# Mutating a minibinder against a bacterial four helix bundle protein

The starting design is a 71-residue minibinder that lies against its target, a bacterial four helix bundle protein, mainly through its own helices 2 and 4.

Target: MNYERREDKPRNIRERSFDYALRAIKLYQFLQEGKDGAGWILGKQYLRSATSIGANIEEAQSGQSKADFIHKMSIAQKEARESLYWLRLLEKSEIVPTNRIHSLTQETEELIAVITTIICKTKQNHS

Starting binder: MKTLKELLDEMTDSERDTLKSVLEFEKETGEGKDFAKKLLGVLDGELDPEDIDPVQAVKYVEEFLKIYRSR

A model of the two together, with the target as the first chain:
């Protein structure tokens, strides 16, 4: 099945993180349908961190200083790394099958890479 | 050393997608936006690699890959 549409993937980090949050909501809804109490708890933890990525990226846009921008983007980075941890737990515990979670895990890793690069470049460019 | 074309040809799809998102952000911020726009154009196949400063572009992509691969 060739349903992975990379051409439909937004390039803009604000749009990417928003779309990611929508996908996190869908995973949460899937976990809520199950009877696994660990799935319910881990799903809540994942949803919180996953939706915080985009929220912090949005807050970074309204900052008035380079330091404030770096701070908000650093929070987004931490939330993305935490989200990756929850996804790995869900997968390795077999609560979510690999084929259902793999693309979300991959996007999480890409968000970390984009955010990390932006932070590094911002620190290099101006004081 | 590697040319810009050689460097770009060696990148994975994930590396390309990530780089495009970083450049899209820089294009919107106003600082270095002309360079970001040109490199995006090269990545999208809309500009010839020789229409961009090759030293600046190679340095940029090499630095990006260092960050990407060490995350």
């Amino acid at each position: 099945m060739n349903y992975e549409r990379r051409e439909d993937k937004p390039r803009n980090i604000r749009e990417r993180s928003f779309d990611y949050a929508l996908r996190a909501i869908k995973l949460y809804q899937f976990l809520q349908e199950g009877k696994d109490g660990a799935g319910w708890i881990l799903g809540k933890q994942y949803l919180r961190s996953a939706t915080s990525i985009g929220a912090n990226i949005e807050e970074a846009q309204s900052g008035q200083s380079k330091a404030d921008f770096i701070h908000k983007m650093s929070i987004a980075q931490k939330e993305a790394r935490e989200s990756l941890y929850w996804l790995r737990l869900l997968e390795k515990s077999e609560i979510v099958p690999t084929n259902r979670i793999h693309s979300l895990t991959q996007e999480t890793e890409e968000l970390i890479a984009v955010i990390t690069t932006i932070i590094c470049k911002t620190k290099q460019n101006h004081s | 050393m590697k040319t810009l074309k050689e460097l770009l040809d060696e990148m994975t799809d994930s590396e390309r997608d990530t780089l495009k998102s970083v450049l899209e952000f820089e294009k919107e911020t106003g600082e270095g936006k002309d360079f970001a726009k040109k490199l995006l154009g090269v990545l999208d196949g809309e500009l010839d690699p020789e229409d961009i400063d090759p030293v600046q572009a190679v340095k940029y992509v090499e630095e990006f890959l260092k960050i990407y691969r060490s995350r």

Binder T18, V22, F25, I67 and Y68 cover a largely nonpolar target surface that includes A113, V114, T117 and I118. Binder S21 hydrogen-bonds to target R16 and the R11 backbone, while binder D44 and E63 form salt bridges with target R11 and K121, respectively.

All structures and binding outcomes here are computational predictions, and none has been measured. Each step mutates the template, the best design so far, and is compared with it. Only mutations that come out ahead are carried forward.

1. What does T29→N do in helix 2? Predicted binding is essentially unchanged. The threonine has no lasting contact with the target, and the asparagine only grazes target Q61.

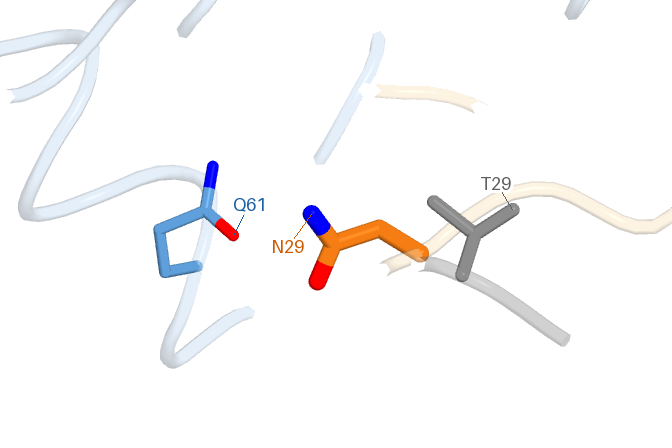
T29→N beside target Q61, with the old side chain in gray, the new one in orange and the target in blue. The close-ups each come from a single predicted structure, whose polar contacts are dashed; some don't hold up in repeat predictions, and the text doesn't count them.

2. How does F25→L fare in the same helix? It scores far below the template. The phenylalanine rests against target F69 and I118, whereas with leucine the binder cannot be placed reliably. This patch may need the broad aromatic ring.

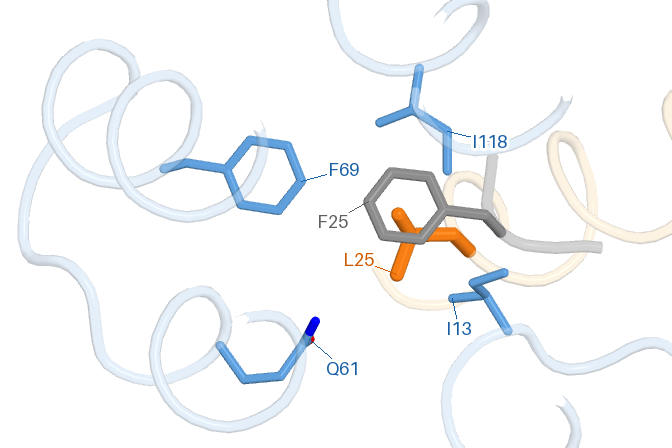
F25→L with target I13, Q61, F69 and I118.

3. Does E31→M, in a loop, make a difference? It is predicted to be harmless, with no gain. The glutamate merely brushes target H126, and the methionine finds no consistent partner.

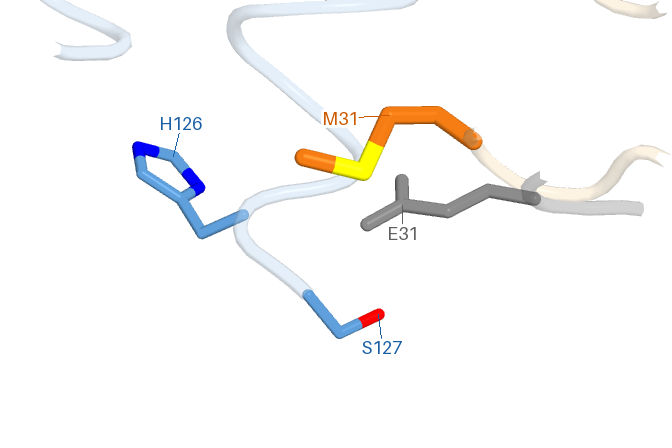
E31→M near target H126 and S127.

4. What follows from E63→R in helix 4? Predicted binding is reduced. Arginine keeps the hydrogen bond to target Q124 but cannot pair with the positive K121, so the missing salt bridge is the likely cost.

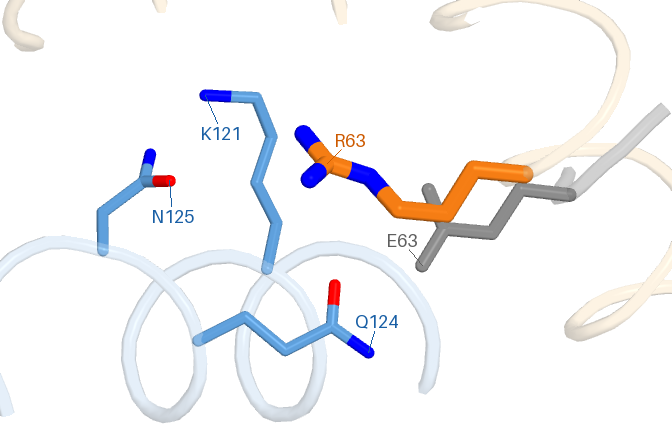
E63→R with target K121, Q124 and N125.

5. What about S14→R in helix 2? It comes out ahead in the prediction and enters the template. Serine's hydrogen bond to target E110 becomes a salt bridge, probably the source of the gain, and the longer side chain reaches target Q106. Binder T18 and Y68 also gain contacts with E110.

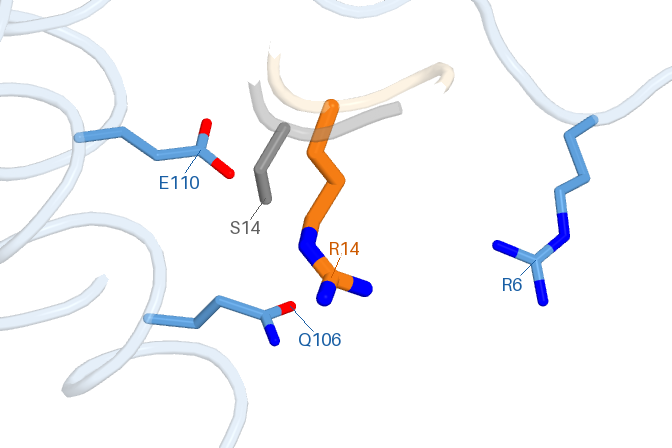
S14→R with target R6, Q106 and E110.

6. Does D17→N, a turn further along, matter? The two designs score about level, so D17 stays. In this template the aspartate only skims target K9 and R16, and the asparagine likewise skims R16.

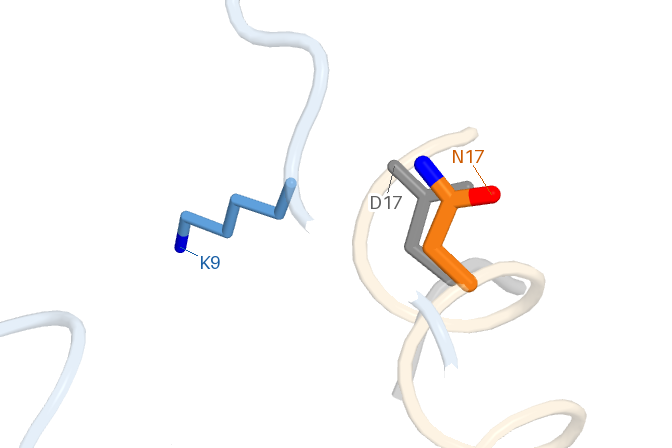
D17→N beside target K9.

7. How does F25→M/Y68→N compare? The pair is inferior by the score. Methionine stays against target I13, F69 and I118, exchanging Q61 for M73. In helix 4, asparagine trades tyrosine's packing against target E110 and A113 for a hydrogen bond to T117, and binder E63 loses its salt bridge. Removing either ring could be responsible.

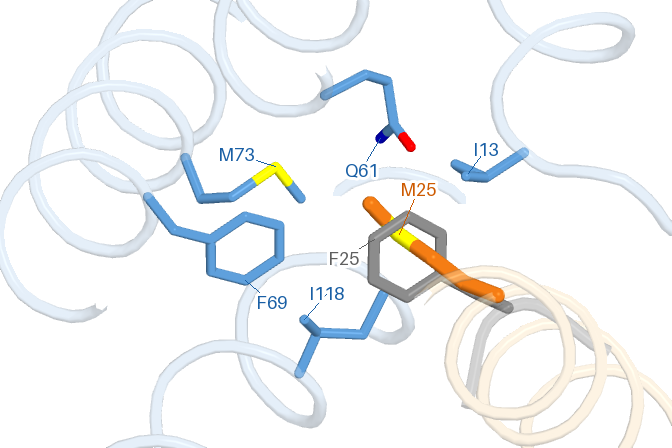
F25→M among target I13, Q61, F69, M73 and I118.

8. What happens with Y60→R in helix 4? Predicted binding is greatly reduced. Tyrosine lies against target K121, whereas arginine sets a positive charge beside that lysine. Repulsion plausibly unsettles the helix, since binder E63 loses its bonds to target K121 and Q124, and binder F64 leaves target T117.

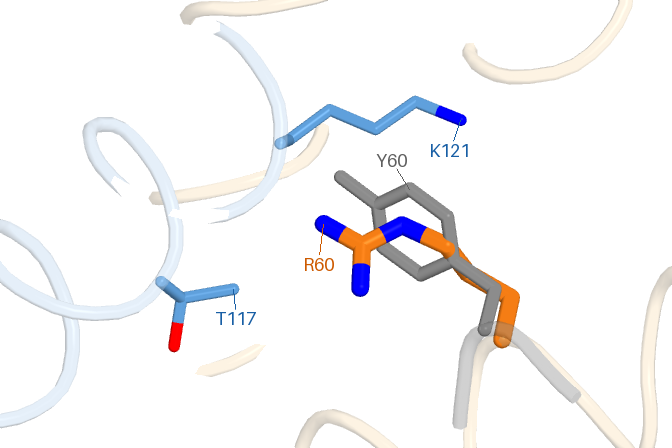
Y60→R with target T117 and K121.

9. And D44→R in helix 3? It falls far behind in the prediction. The salt bridge to target R11 disappears with nothing in its place, and binder K20 also loses contact with R11. That target arginine appears to need an acidic partner.

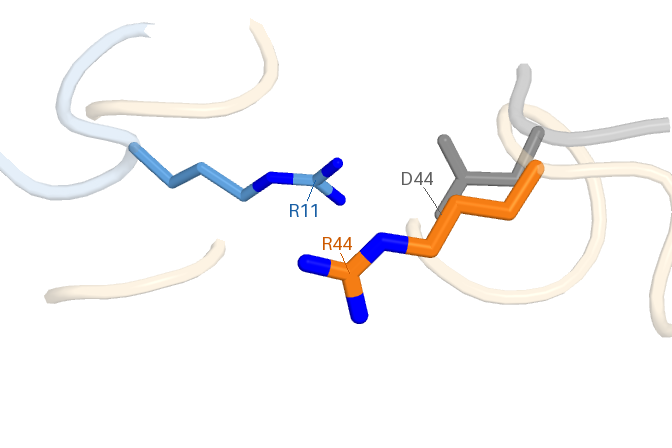
D44→R beside target R11.

10. Where does K20→R/F25→D leave the design? It is far inferior by the score. Binder residue 20 shifts from target R11 to Y3 and R5, and binder D44 loses its salt bridge. Aspartate at 25 touches target I13 and I118 but gives up Q61 and F69. A charge in that nonpolar patch is probably costly, though the two mutations' effects cannot be separated.

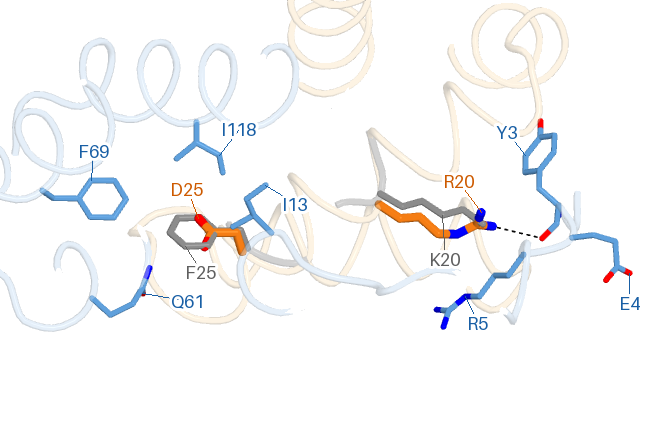
K20→R/F25→D with target Y3, R5, I13, F69 and I118.

11. What comes of E15→Q/T18→V in helix 2? Predicted binding is improved, and both mutations join the template. Residue 15 has no stable target contact in either form. Valine gives up threonine's hydrogen bond to target E110 but extends its packing to A113 and V114, which suit a nonpolar side chain. Binder R14 also gains a salt bridge to target E109, while binder D17 gains one to target K9 and sits close to the like-charged E110. The contacts point toward valine, but it is not tested alone.

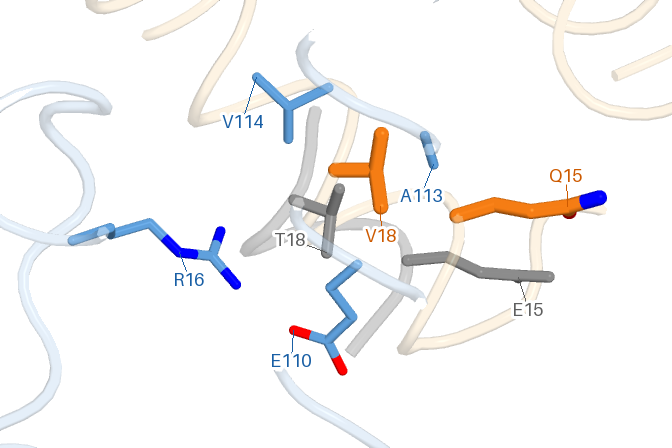
E15→Q/T18→V with target R16, E110, A113 and V114.

12. How does V22→I/E26→W turn out, further along that helix? It scores below the template. Tryptophan covers target I118, K121 and T122, where glutamate hardly reaches K121. Isoleucine, however, loses valine's contact with target I118, and binder F64 comes off target T117. Either larger side chain, or the two together, may crowd the interface.

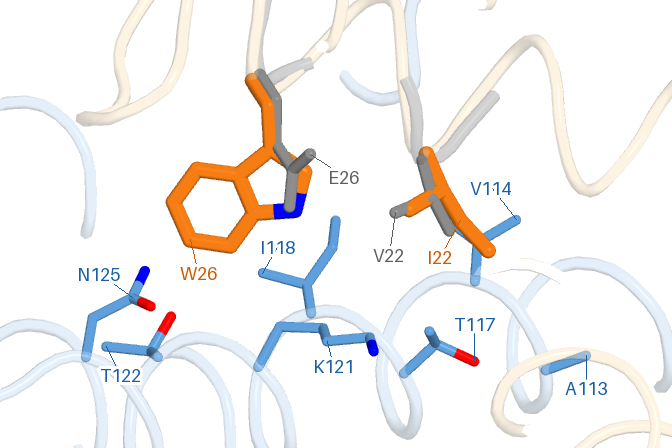
V22→I/E26→W with target V114, T117, I118, K121 and T122.

13. What is the effect of S21→Y in the middle of helix 2? It is predicted to be very harmful. Serine's hydrogen bonds to target R16 and the R11 backbone give way to one with the P10 backbone, and the ring presses against P10, N12, R16 and V114. Binder K20 leaves target R11, and binder R14 loses its bridge to target E109, suggesting that tyrosine is too bulky here.

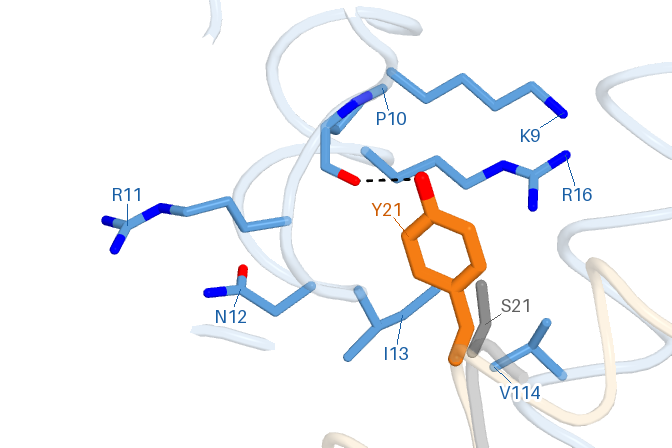
S21→Y among target P10, R11, N12, R16 and V114.

14. What does D17→N do on the present template? It is superior by the score and is kept. The aspartate now bridges to target R5, K9 and R16 but lies near the negative E110, while asparagine only brushes R16 and E110. Relief of that repulsion, which is not seen in step 6, may outweigh the lost bridges, though the contacts alone do not settle it.

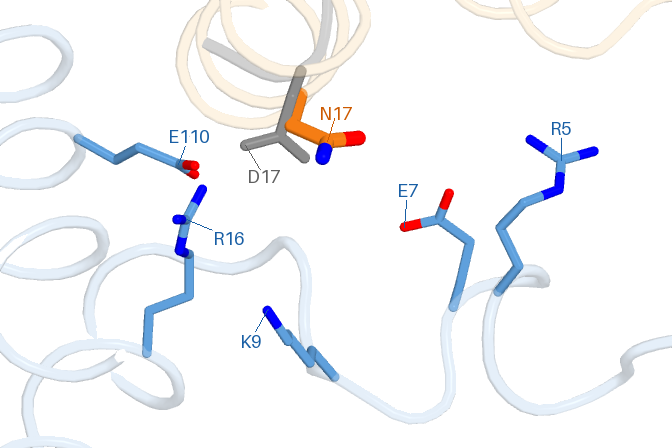
D17→N with target R5, K9, R16 and E110.

15. How does R14→Y perform? It scores far below the template. Tyrosine hydrogen-bonds to target Q106 and leans on E110, but the salt bridges to E109 and E110 are gone. This acidic patch seems to reward positive charge more than bulk.

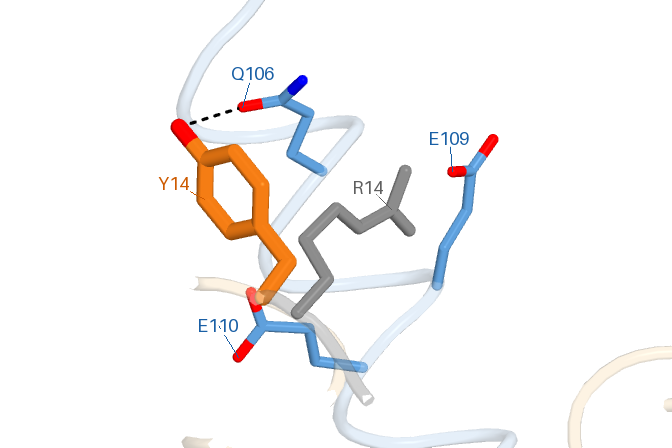
R14→Y with target Q106, E109 and E110.

16. Does L40→G in helix 3 change anything? It comes out behind in the prediction. Leucine touches target R11 only lightly and glycine has no lasting contact, so the interface explains little. Glycine's flexibility may destabilize the binder's own helix.

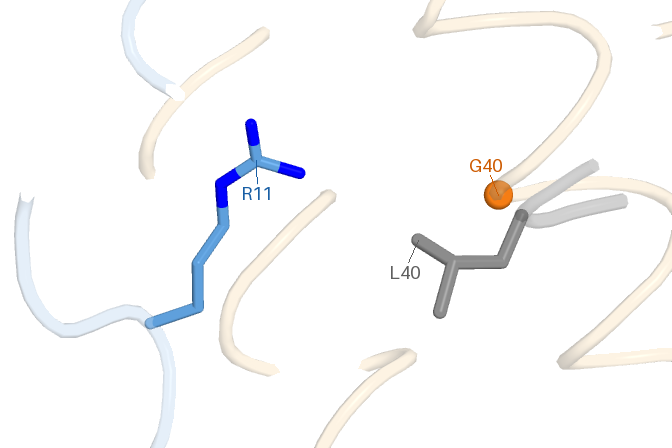
L40→G beside target R11.

17. What about E26→F in helix 2? It is predicted to be helpful and is carried forward. In place of glutamate's glancing contact with target K121, the ring lies against both I118 and K121, probably extending the nonpolar interface. Binder E31 gains a hydrogen bond to target N125. Compared with step 12, the ring is smaller and binder V22 is retained, and either difference could matter.

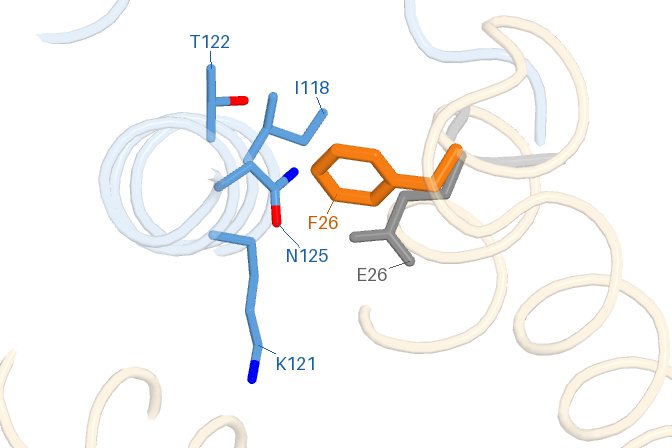
E26→F with target I118, K121, T122 and N125.

The best design carries S14→R/E15→Q/D17→N/T18→V/E26→F. It scores far above the starting design, and its interface is predicted with confidence.

Final binder: MKTLKELLDEMTDRQRNVLKSVLEFFKETGEGKDFAKKLLGVLDGELDPEDIDPVQAVKYVEEFLKIYRSR

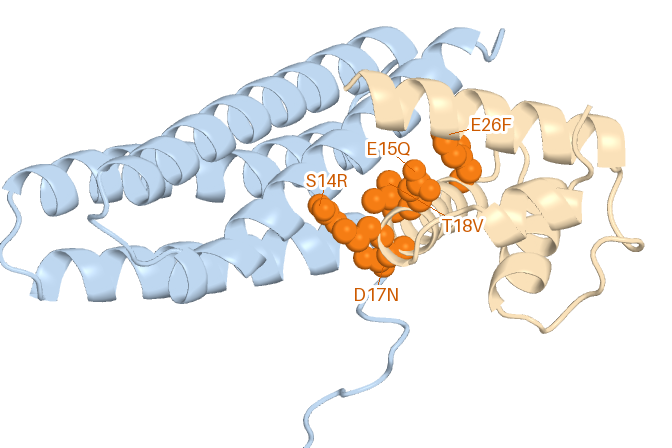
The final complex, with the target in pale blue, the binder in pale orange and the side chains that differ from the start as orange spheres.

What does this target want from a binder? The predictions favor a nonpolar face on helix 2, with valines at 18 and 22 over target V114 and its neighbors, and phenylalanines at 25 and 26 around target I118. Beside that face, they favor a small hydrogen-bonding serine at binder position 21 and, in the later template, neutral asparagine at 17. Complementary charges surround it: binder R14 meets target E109 and E110, binder D44 meets target R11, and binder E63 meets target K121, which also rests against binder Y60.

The predictions argue against arginine at binder positions 44, 60 and 63, loss of the charge at 14, a bulky ring at 21, loss of the ring at 25, and glycine at 40. The mutations tried at the peripheral positions 29 and 31 make little computed difference.